Student: The target is the OTU domain of the non-structural replication polyprotein from Turnip yellow mosaic virus.

Target sequence: SSQLLPAPLTNDPTAIGPVLPFEELHPRRYPENTATFLTRLRSLPSNHLPQPTLNCLLSAVSDQTKVSEEHLWESLQTILPDSQLSNEETNTLGLSTEHLTALAHLYNFQATVYSDRGPILFGPSDTIKRIDITHTTGPPSHFSPGKRLLGS

Starting minibinder: SEEELEEFREIQEAMLSVIKRMMREKETRRRVELRWDVFKMMLNFFVESPEQRRMKNEFVKRVNRMIEEHFRRNGQ

Computed backbone of the complex, before any changes:
């Protein structure tokens, strides 16, 4: 019997979410982007954006990676522009696939997100570390650590 | 190559400038150390050669001492 969702939308390990600043900034992959990375680093503010309240994606990633939520949030502030961290969507829907993909590249893991529409892969495919996250569509939308168990 | 080493050094100097700015602006020890922890992780991720690893190790020692001395002088 199958241990997977009945009709997975994708199980392609090369599936990657939207293009993210971290991948563009990584010297090994995009050496022409070093100047952009340096400019972003030099312009980082000393004042940190507040962490979103009750953020289940950060919690799920923290559970699977053992990186504290505080470090994960600081990482996002380091590599993503403020506009992606302080908008209404961040505050009302929580962190999203853009944030997950950024963390995946920065911490070098690939995430499988198990949703009602099947698993979706985020992050680099050439990494050893793999994490599992379950997404339940809402209201409210919710992320939890680990894979969703399928019936036998 | 010398170009890769120079790029690595430039990244270190940009990171150092950020940490120094945070200390000048009187950010808390917790906030400085958190940013620094993330920077250290990024440096480890960027290392591609033994020479870069040596550069990183020396840089980390230097910045660790600078952070510790700064907050010792300021009672934190």
């Amino acid at each position: 019997s199958s241990q997977l969702l009945p009709a997975p939308l994708t199980n392609d390990p090369t599936a990657i979410g939207p293009v993210l600043p971290f991948e563009e900034l990584h010297p090994r992959r995009y050496p022409e982007n070093t100047a952009t990375f340096l400019t972003r680093l030099r312009s980082l503010p000393s004042n940190h954006l507040p962490q979103p309240t009750l953020n289940c994606l950060l919690s799920a990633v923290s559970d699977q990676t053992k990186v504290s939520e505080e470090h994960l949030w600081e990482s996002l502030q380091t590599i993503l522009p403020d506009s992606q961290l302080s908008n209404e969507e961040t505050n009302t829907l929580g962190l999203s696939t853009e944030h997950l993909t950024a963390l995946a590249h920065l911490y070098n893991f690939q995430a499988t997100v198990y949703s009602d529409r099947g698993p979706i892969l985020f992050g680099p495919s050439d990494t050893i570390k793999r994490i599992d996250i379950t997404h339940t569509t809402g209201p409210p939308s919710h992320f939890s650590p680990g894979k969703r168990l399928l019936g036998s | 190559s010398e170009e890769e080493l120079e790029e690595f050094r430039e990244i270190q100097e940009a990171m150092l400038s950020v940490i120094k700015r945070m200390m000048r602006e009187k950010e808390t020890r917790r906030r400085v150390e958190l940013r620094w922890d993330v920077f250290k992780m990024m440096l480890n991720f960027f290392v591609e050669s033994p020479e870069q690893r040596r550069m990183k190790n020396e840089f980390v020692k230097r910045v660790n001492r600078m952070i510790e001395e700064h907050f010792r002088r300021n009672g934190q």

All structures and outcomes here come from computation, and none from experiment.

What does R30K+R35V do to the binder?

Tutor: Binder Arg30 forms a salt bridge with target Glu70, while binder Arg35 pairs with target Glu74 and hydrogen-bonds to the backbone of target Pro45. By the model, this variant is far less likely to bind than the starting design, our incumbent. It has no reliable placement. Lysine keeps its position's charge and valine does not, so I suspect R35V, though the pair cannot establish that.

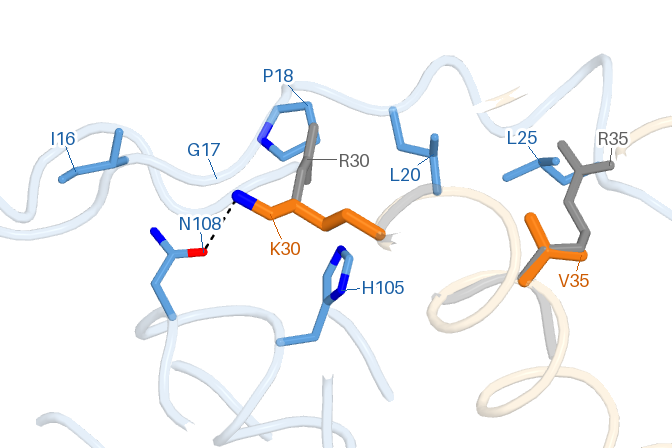
R35V and R30K near target Ile16, Leu20 and His105, with the old binder laid onto the new pose, old side chains gray, new ones orange and target residues blue. Dashes in these pictures mark polar contacts in a single prediction; the text follows the consensus of the predictions, so the two can differ.

Student: What about E25H+F39A?

Tutor: Binder Glu25 hydrogen-bonds to target Ser46, and binder Phe39 rests against target Leu41 and Leu44. Predicted binding becomes far less likely, with no dependable pose. Removing the ring may leave a hydrophobic gap, but the histidine could also contribute.

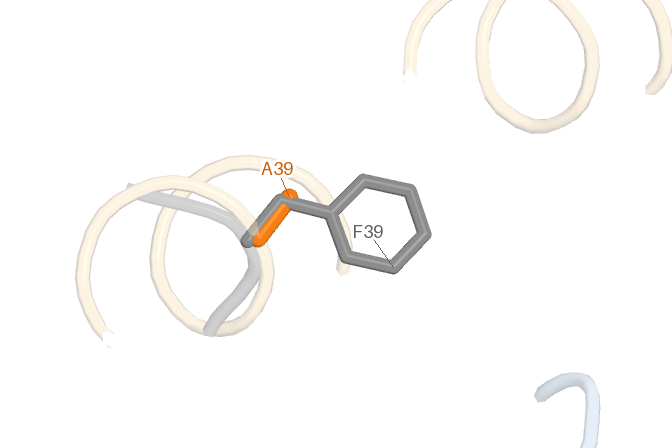
F39A, with the old binder overlaid on the new pose and no target residue near enough to draw.

Student: And E27V+L34I+M41T+F45N?

Tutor: In the binder, loop residue Glu27 touches target Ser46. Along its second helix, Leu34 meets target Glu70, His71 and Glu74, Met41 meets target Leu106 and Tyr107, and Phe45 meets target Phe22 and His26. The model finds this variant less likely to bind. The binder shifts: Val27 touches target Ser46 and Asn47, Ile34 moves to target Ile79, Thr101 and Ala102, Thr41 makes little contact, and Asn45 hydrogen-bonds to target Leu25 and Arg29. No single mutation can be blamed for the rearrangement.

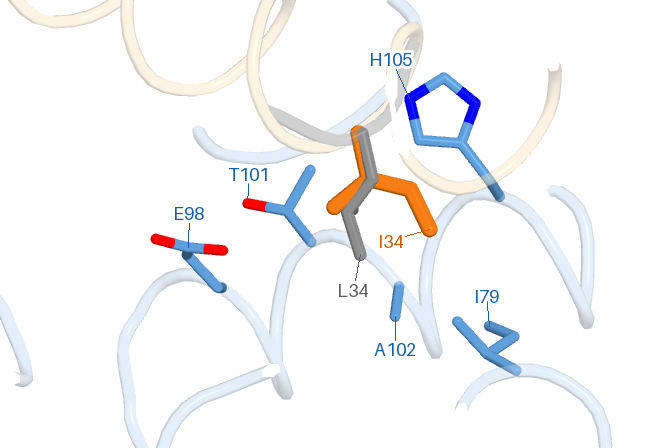
L34I near target Ile79, Thr101 and Ala102, with the old binder overlaid on the new pose.

Student: What does L34I do alone?

Tutor: Binder Leu34 lies against target Glu70, His71 and Glu74. With isoleucine, binding is less likely by the model. Those neighbors remain, but binder Arg21 and Arg35 lose hydrogen bonds to the target backbone at Leu44 and Pro45, respectively. Branching closer to the backbone may nudge the helix in this design.

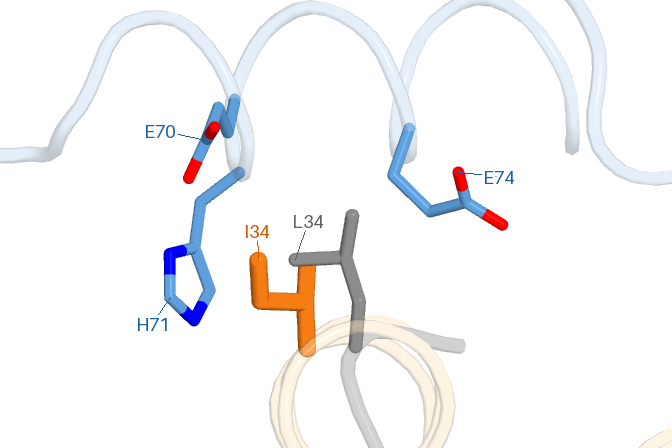
L34I beside target Glu70, His71 and Glu74.

Student: How does E10Y+I11F+V18Q+V38N fare?

Tutor: On the binder's first helix, Glu10 touches target Leu38, Ile11 touches target Phe37 and Leu38, and Val18 grazes target Leu41, Arg42 and Leu44. Binder Val38 sits against target Glu74 and Ser75. The variant is predicted to be far less likely to bind, and its position is uncertain. Larger side chains might crowd the target helix, although their effects cannot be separated.

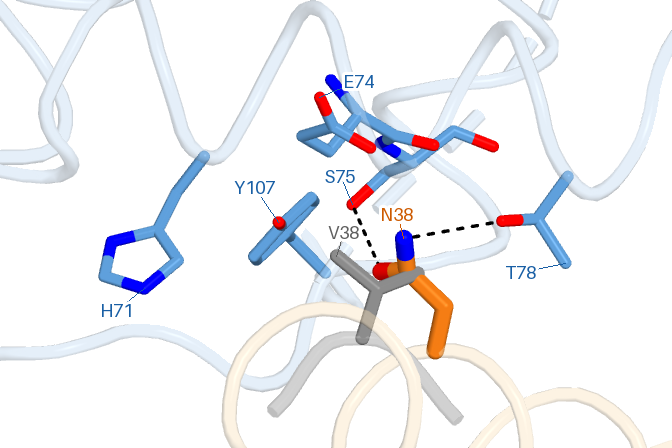
V38N with target His71, Glu74 and Ser75.

Student: What happens with R21T+F39M?

Tutor: Binder Arg21 hydrogen-bonds to the target backbone at Arg42 and Leu44, and binder Phe39 covers target Leu41 and Leu44. Modelled binding is far less likely, with no convincing arrangement. Threonine lacks arginine's reach and methionine lacks the flat ring, so either loss could matter.

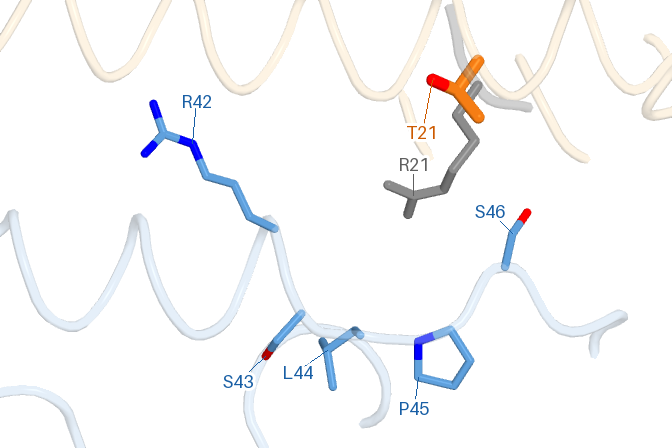
R21T with target Arg42, Leu44 and Ser46.

Student: And R30H+D37L+V38N+F45Q?

Tutor: On the binder's second helix, Arg30 pairs with target Glu70, Asp37 hydrogen-bonds to target His71, Val38 touches target Glu74 and Ser75, and Phe45 touches target Phe22 and His26. The model puts this variant about level with the incumbent, which stays. Binder Leu37 contacts target Pro6, Ile16 and His71. Hydrogen bonds link binder His30 to target Glu70, Asn38 to target His71 and Ser75, and Gln45 to the target backbone at His105 and Leu106. These may offset the lost contacts.

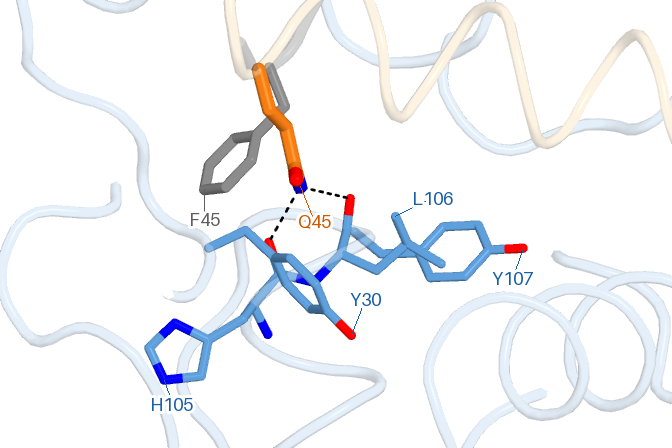
F45Q near target His105 and Leu106, with the old binder overlaid on the new pose.

Student: What about R35I?

Tutor: Binder Arg35 links target Glu74 with the backbone of target Pro45. This mutation alone makes binding far less likely in the model, leaving no trustworthy pose. Isoleucine's side chain offers neither charge nor hydrogen bonds, which suggests that this site needs a long, positive residue. That also fits the earlier variant containing R35V.

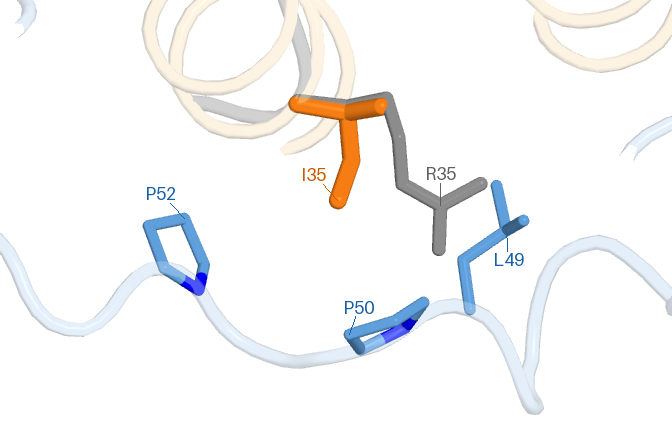
R35I near target Leu49, Pro50 and Pro52, with the old binder overlaid on the new pose.

Student: And A14Q?

Tutor: Ala14, on the binder's first helix, sits against target Leu41. The variant is far less likely to bind, by the model, and cannot be placed with confidence. Alanine probably lets the helices approach closely, leaving too little room for a long, polar glutamine.

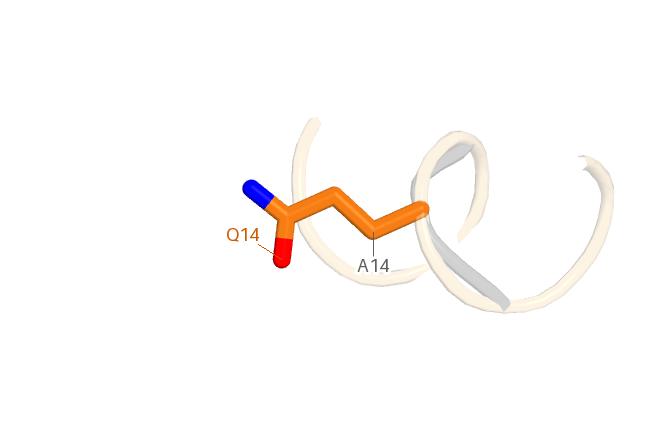
A14Q, with the old binder overlaid on the new pose and no target residue near enough to draw.

Student: What does E27V do alone?

Tutor: Glu27, in the binder's loop, touches target Ser46. The model makes this variant far more likely to bind, and it becomes the incumbent. Val27 only brushes that serine, so its contacts do not explain the gain. Removing a charge that has no salt-bridge partner on the target might help, as might a change in loop shape.

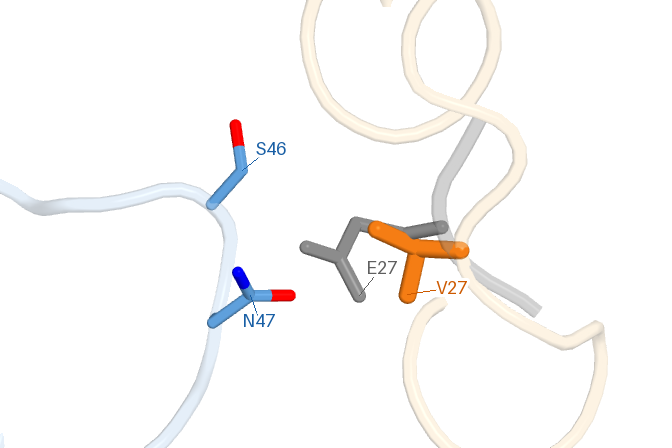
E27V beside target Ser46 and Asn47.

Student: With Val27 carried forward, what about R30Y+L34N+N44D+F45W?

Tutor: Binder Arg30 pairs with target Glu70, and binder Leu34 contacts target His48, Glu70, His71 and Glu74. Binder Asn44 has no steady partner, while Phe45 now meets target Phe22, Tyr30 and Leu106. Binding is computed to be far less likely. Binder Trp45 reaches target Phe22, His26 and Leu106, but the other new residues hardly engage. Losing the salt bridge and the leucine's packing may outweigh anything the larger ring adds.

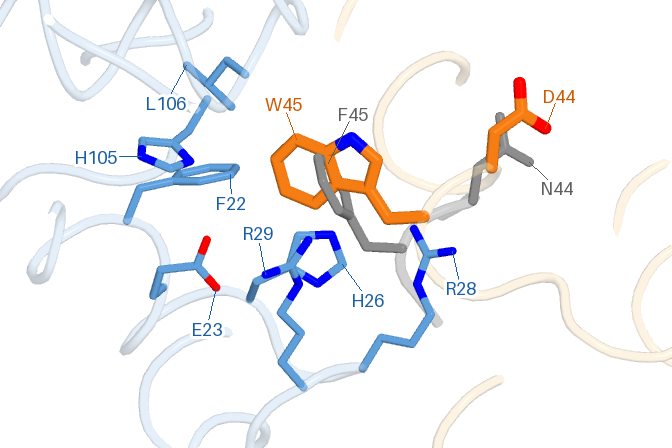
F45W and N44D with target Phe22, His26, Arg28 and Leu106.

Student: How about E7Q+M15Y+R35K+E48D?

Tutor: Binder Glu7 touches target Thr34, and binder Met15 touches target Phe37 and Leu41. Binder Arg35 engages target Leu44, Pro45 and Glu74, while binder Glu48 pairs with target Arg28. The predicted chance of binding is essentially unchanged, so the incumbent stays. In a shifted pose, the binder's Gln7 hydrogen-bonds to target Thr34, Tyr15 touches target Leu41, and Lys35 and Asp48 keep the salt bridges. Lys35 also hydrogen-bonds to target Thr78. Its retained charge may explain why lysine is tolerated where isoleucine is not.

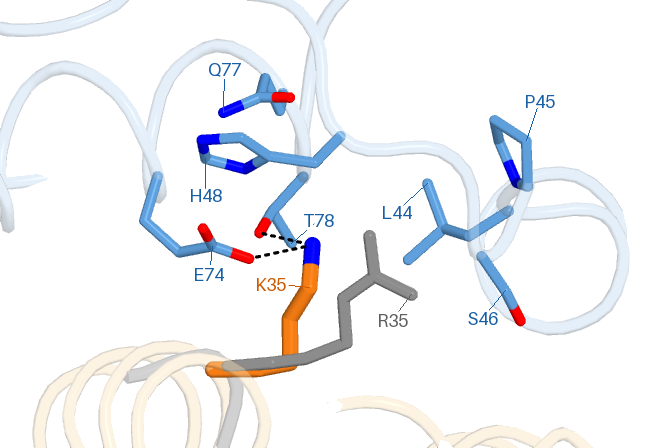
R35K with target Pro45, Glu74 and Thr78.

Student: And E7N+F45V?

Tutor: Binder Glu7 lies against target Thr34, and binder Phe45 against target Phe22, Tyr30 and Leu106. This pair leaves the design less likely to bind, by the model. Binder Asn7 gains a hydrogen bond to target Thr34, but Val45 scarcely reaches the target, and binder Met15 loses target Phe37 and Leu41. Reduced packing may be responsible, though neither mutation is isolated.

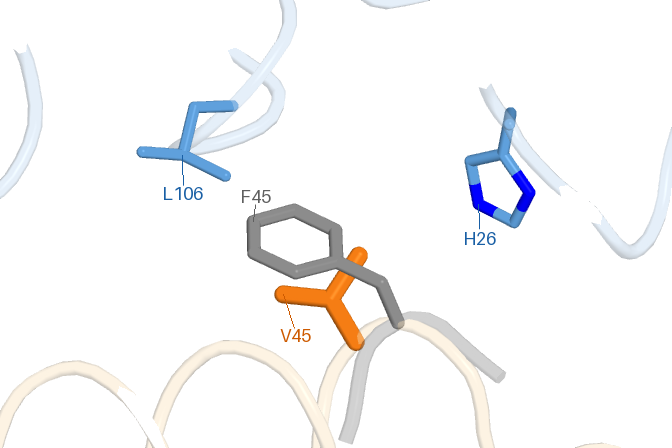
F45V near target His26 and Leu106, with the old binder overlaid on the new pose.

Student: What does R30K do alone?

Tutor: Binder Arg30 makes the salt bridge to target Glu70. The variant is about as likely to bind as the incumbent, according to the model, and is not adopted. Lysine preserves the bridge, so either positive residue seems to serve. This points further toward R35V as the trouble in the first variant.

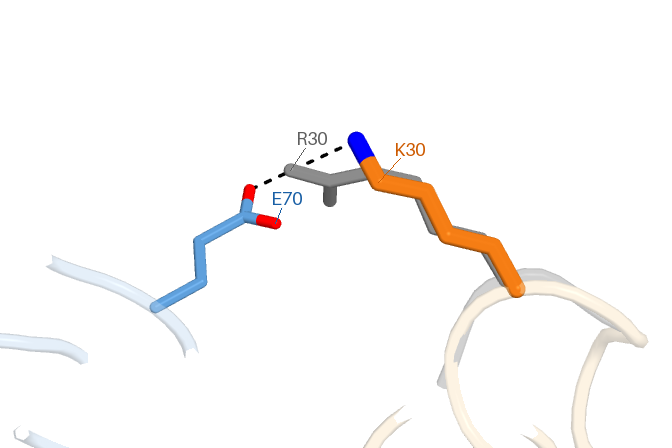
R30K beside target Glu70.

Student: What about L34I+F45N?

Tutor: Binder Leu34 touches target His48, Glu70, His71 and Glu74, and binder Phe45 touches target Phe22, Tyr30 and Leu106. Predicted binding is slightly more likely, and both mutations join the incumbent. Ile34 keeps its neighbors except target His48, while Asn45 hydrogen-bonds to the backbone of target Leu106. That bond may help, since L34I alone sets the starting design back. However, the binder now also carries Val27, so the credit is uncertain.

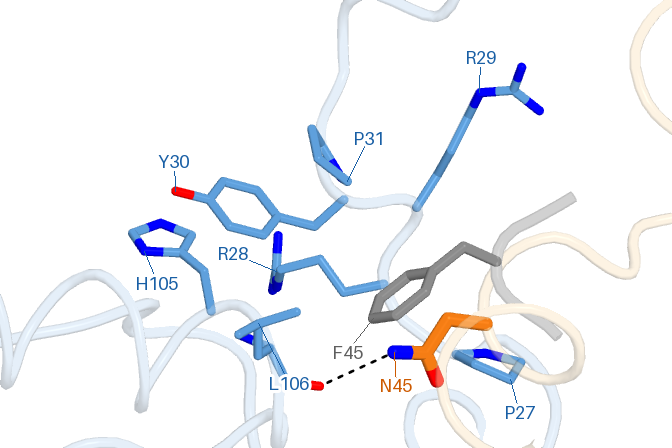
F45N with target Tyr30, His105 and Leu106.

Student: How does A14Y+V38Y+N44D+N45Y compare?

Tutor: Binder Ala14 meets target Leu41, and binder Val38 meets target His71, Glu74 and Ser75. The binder's Asn44 grazes target Pro27, and its Asn45 bonds to the backbone of target Leu106. The model judges binding far less likely and gives no reliable pose. Tyrosines probably overfill tight sites, consistent with A14Q, although the cause could lie with any of these mutations.

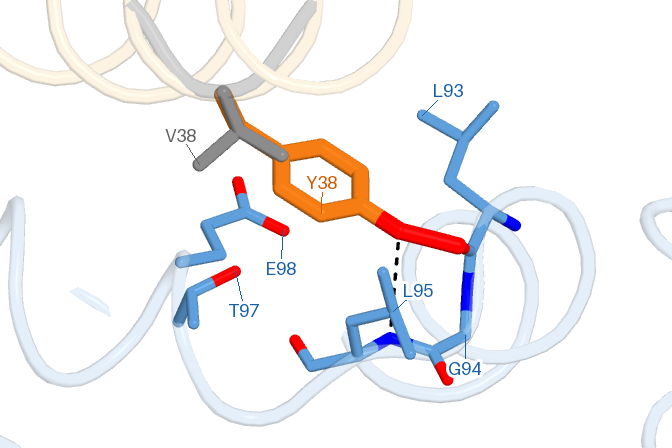
V38Y near target Leu93, Leu95 and Glu98, with the old binder overlaid on the new pose.

Student: And M42V+N44K?

Tutor: Binder Met42 nestles against target Phe37, Thr78 and Leu106, while binder Asn44 only skims target Pro27. The modelled likelihood of binding hardly moves, and the incumbent remains. Binder Val42 contacts target Pro31 and Phe37, Lys44 finds no steady partner, and binder Phe39 picks up target Thr78. A smaller hydrophobic residue seems adequate, perhaps because the packing is redistributed.

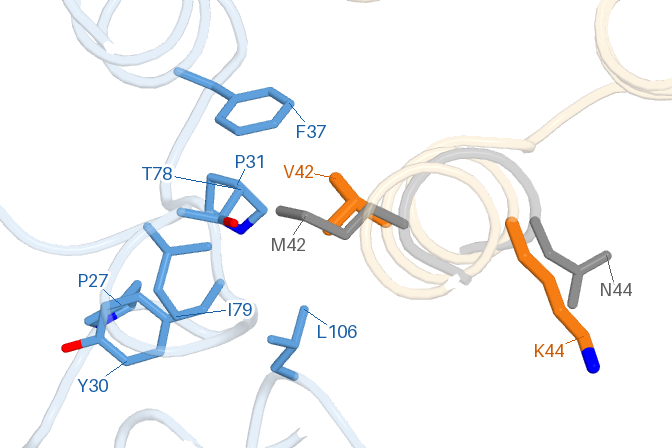
M42V and N44K with target Pro27, Pro31, Phe37 and Thr78.

Student: What happens with R30N+R31T+M41Y+M42N?

Tutor: Binder Arg30 pairs with target Glu70, and binder Arg31 hydrogen-bonds to the target loop at Ser46, Asn47 and His48. Binder Met41 covers target Leu106 and Tyr107, and Met42 covers target Phe37, Thr78 and Leu106. Binding is about equally likely by the model, so nothing is carried forward. The binder's Asn30 loses the bridge, and Thr31 only contacts target His48. However, Tyr41 extends to target Leu5, Pro6 and Pro8 and bonds to the backbone of target Leu106, while Asn42 hydrogen-bonds to target Thr78. Gains and losses plausibly cancel.

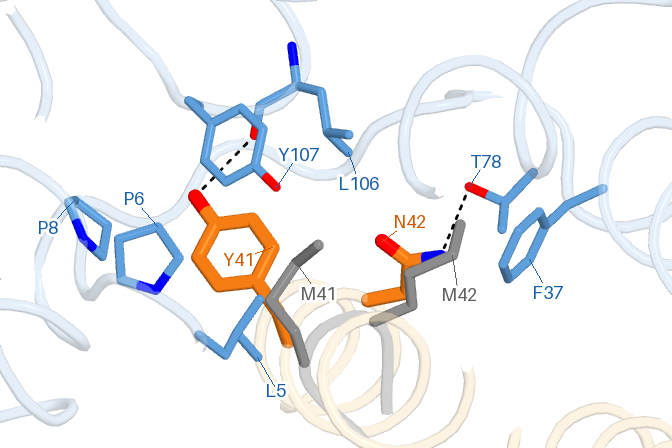
M41Y and M42N with target Pro6, Phe37, Thr78 and Leu106.

Student: What about V18N+M41V+M42V+K56Y?

Tutor: Binder Val18 lightly touches target Leu41. The binder's Met41 rests on target Leu106 and Tyr107, and Met42 on target Phe37, Thr78 and Leu106. Lys56, on its third helix, has no steady target contact. This variant is more likely to bind, by the model, and becomes the incumbent. Asn18 hydrogen-bonds to the target backbone at Leu41 and Leu44. The valines keep the methionines' partners except target Thr78, which binder Phe39 takes up, and Tyr56 makes no lasting contact. The new hydrogen bonds are a plausible cause, but no variant isolates them.

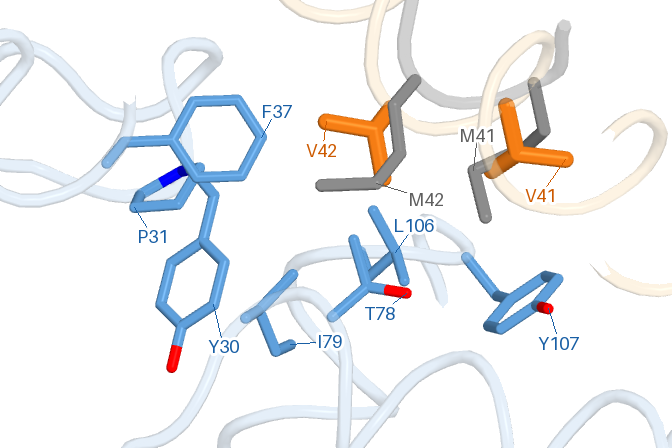
M42V and M41V with target Phe37, Leu106 and Tyr107.

Student: Which design is best overall?

Tutor: The one carrying V18N+E27V+L34I+M41V+M42V+F45N+K56Y, which is predicted to be far more likely to bind than the starting design.

Its sequence: SEEELEEFREIQEAMLSNIKRMMREKVTRRRVEIRWDVFKVVLNNFVESPEQRRMYNEFVKRVNRMIEEHFRRNGQ

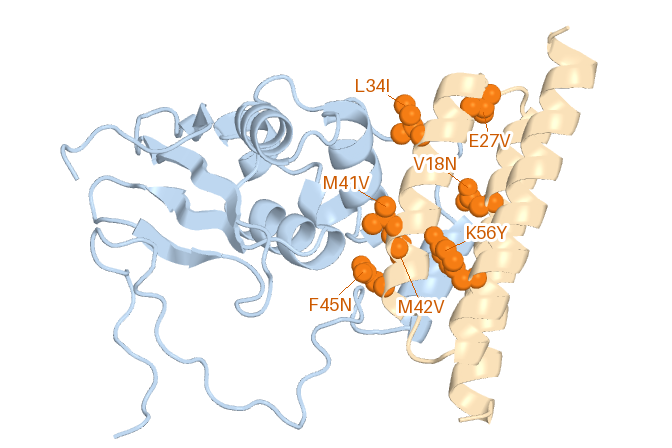
The final complex, with the target pale blue, the binder pale orange and side chains that differ from the start as orange spheres.

Student: What does this target want from a binder?

Tutor: The predictions favor a close hydrophobic fit bordered by polar contacts. The binder's Ile11, Ala14, Met15 and Phe39 cover the target's Phe37, Leu38, Leu41 and Leu44. Binder Val41 and Val42 suffice around target Leu106, with binder Phe46 against target Tyr30, Pro31 and Phe37. Binder Ile34 and Val38 lie along the target helix bearing His71 and Glu74.

Single mutations give the firmest preferences in the binder: a small residue at 14, valine over glutamate at 27, and a long, positive side chain at 35 facing target Glu74. Position 30 accepts arginine or lysine opposite target Glu70. More tentatively, the combinations favor an aromatic ring at 39 and side chains that hydrogen-bond to the target backbone, as binder Asn18, Arg21 and Asn45 do.

The predictions argue against bulk at binder position 14 and a branched hydrophobic residue at 35. With less certainty, they also discourage replacing binder Arg21 or Phe39, or enlarging several closely packed side chains at once.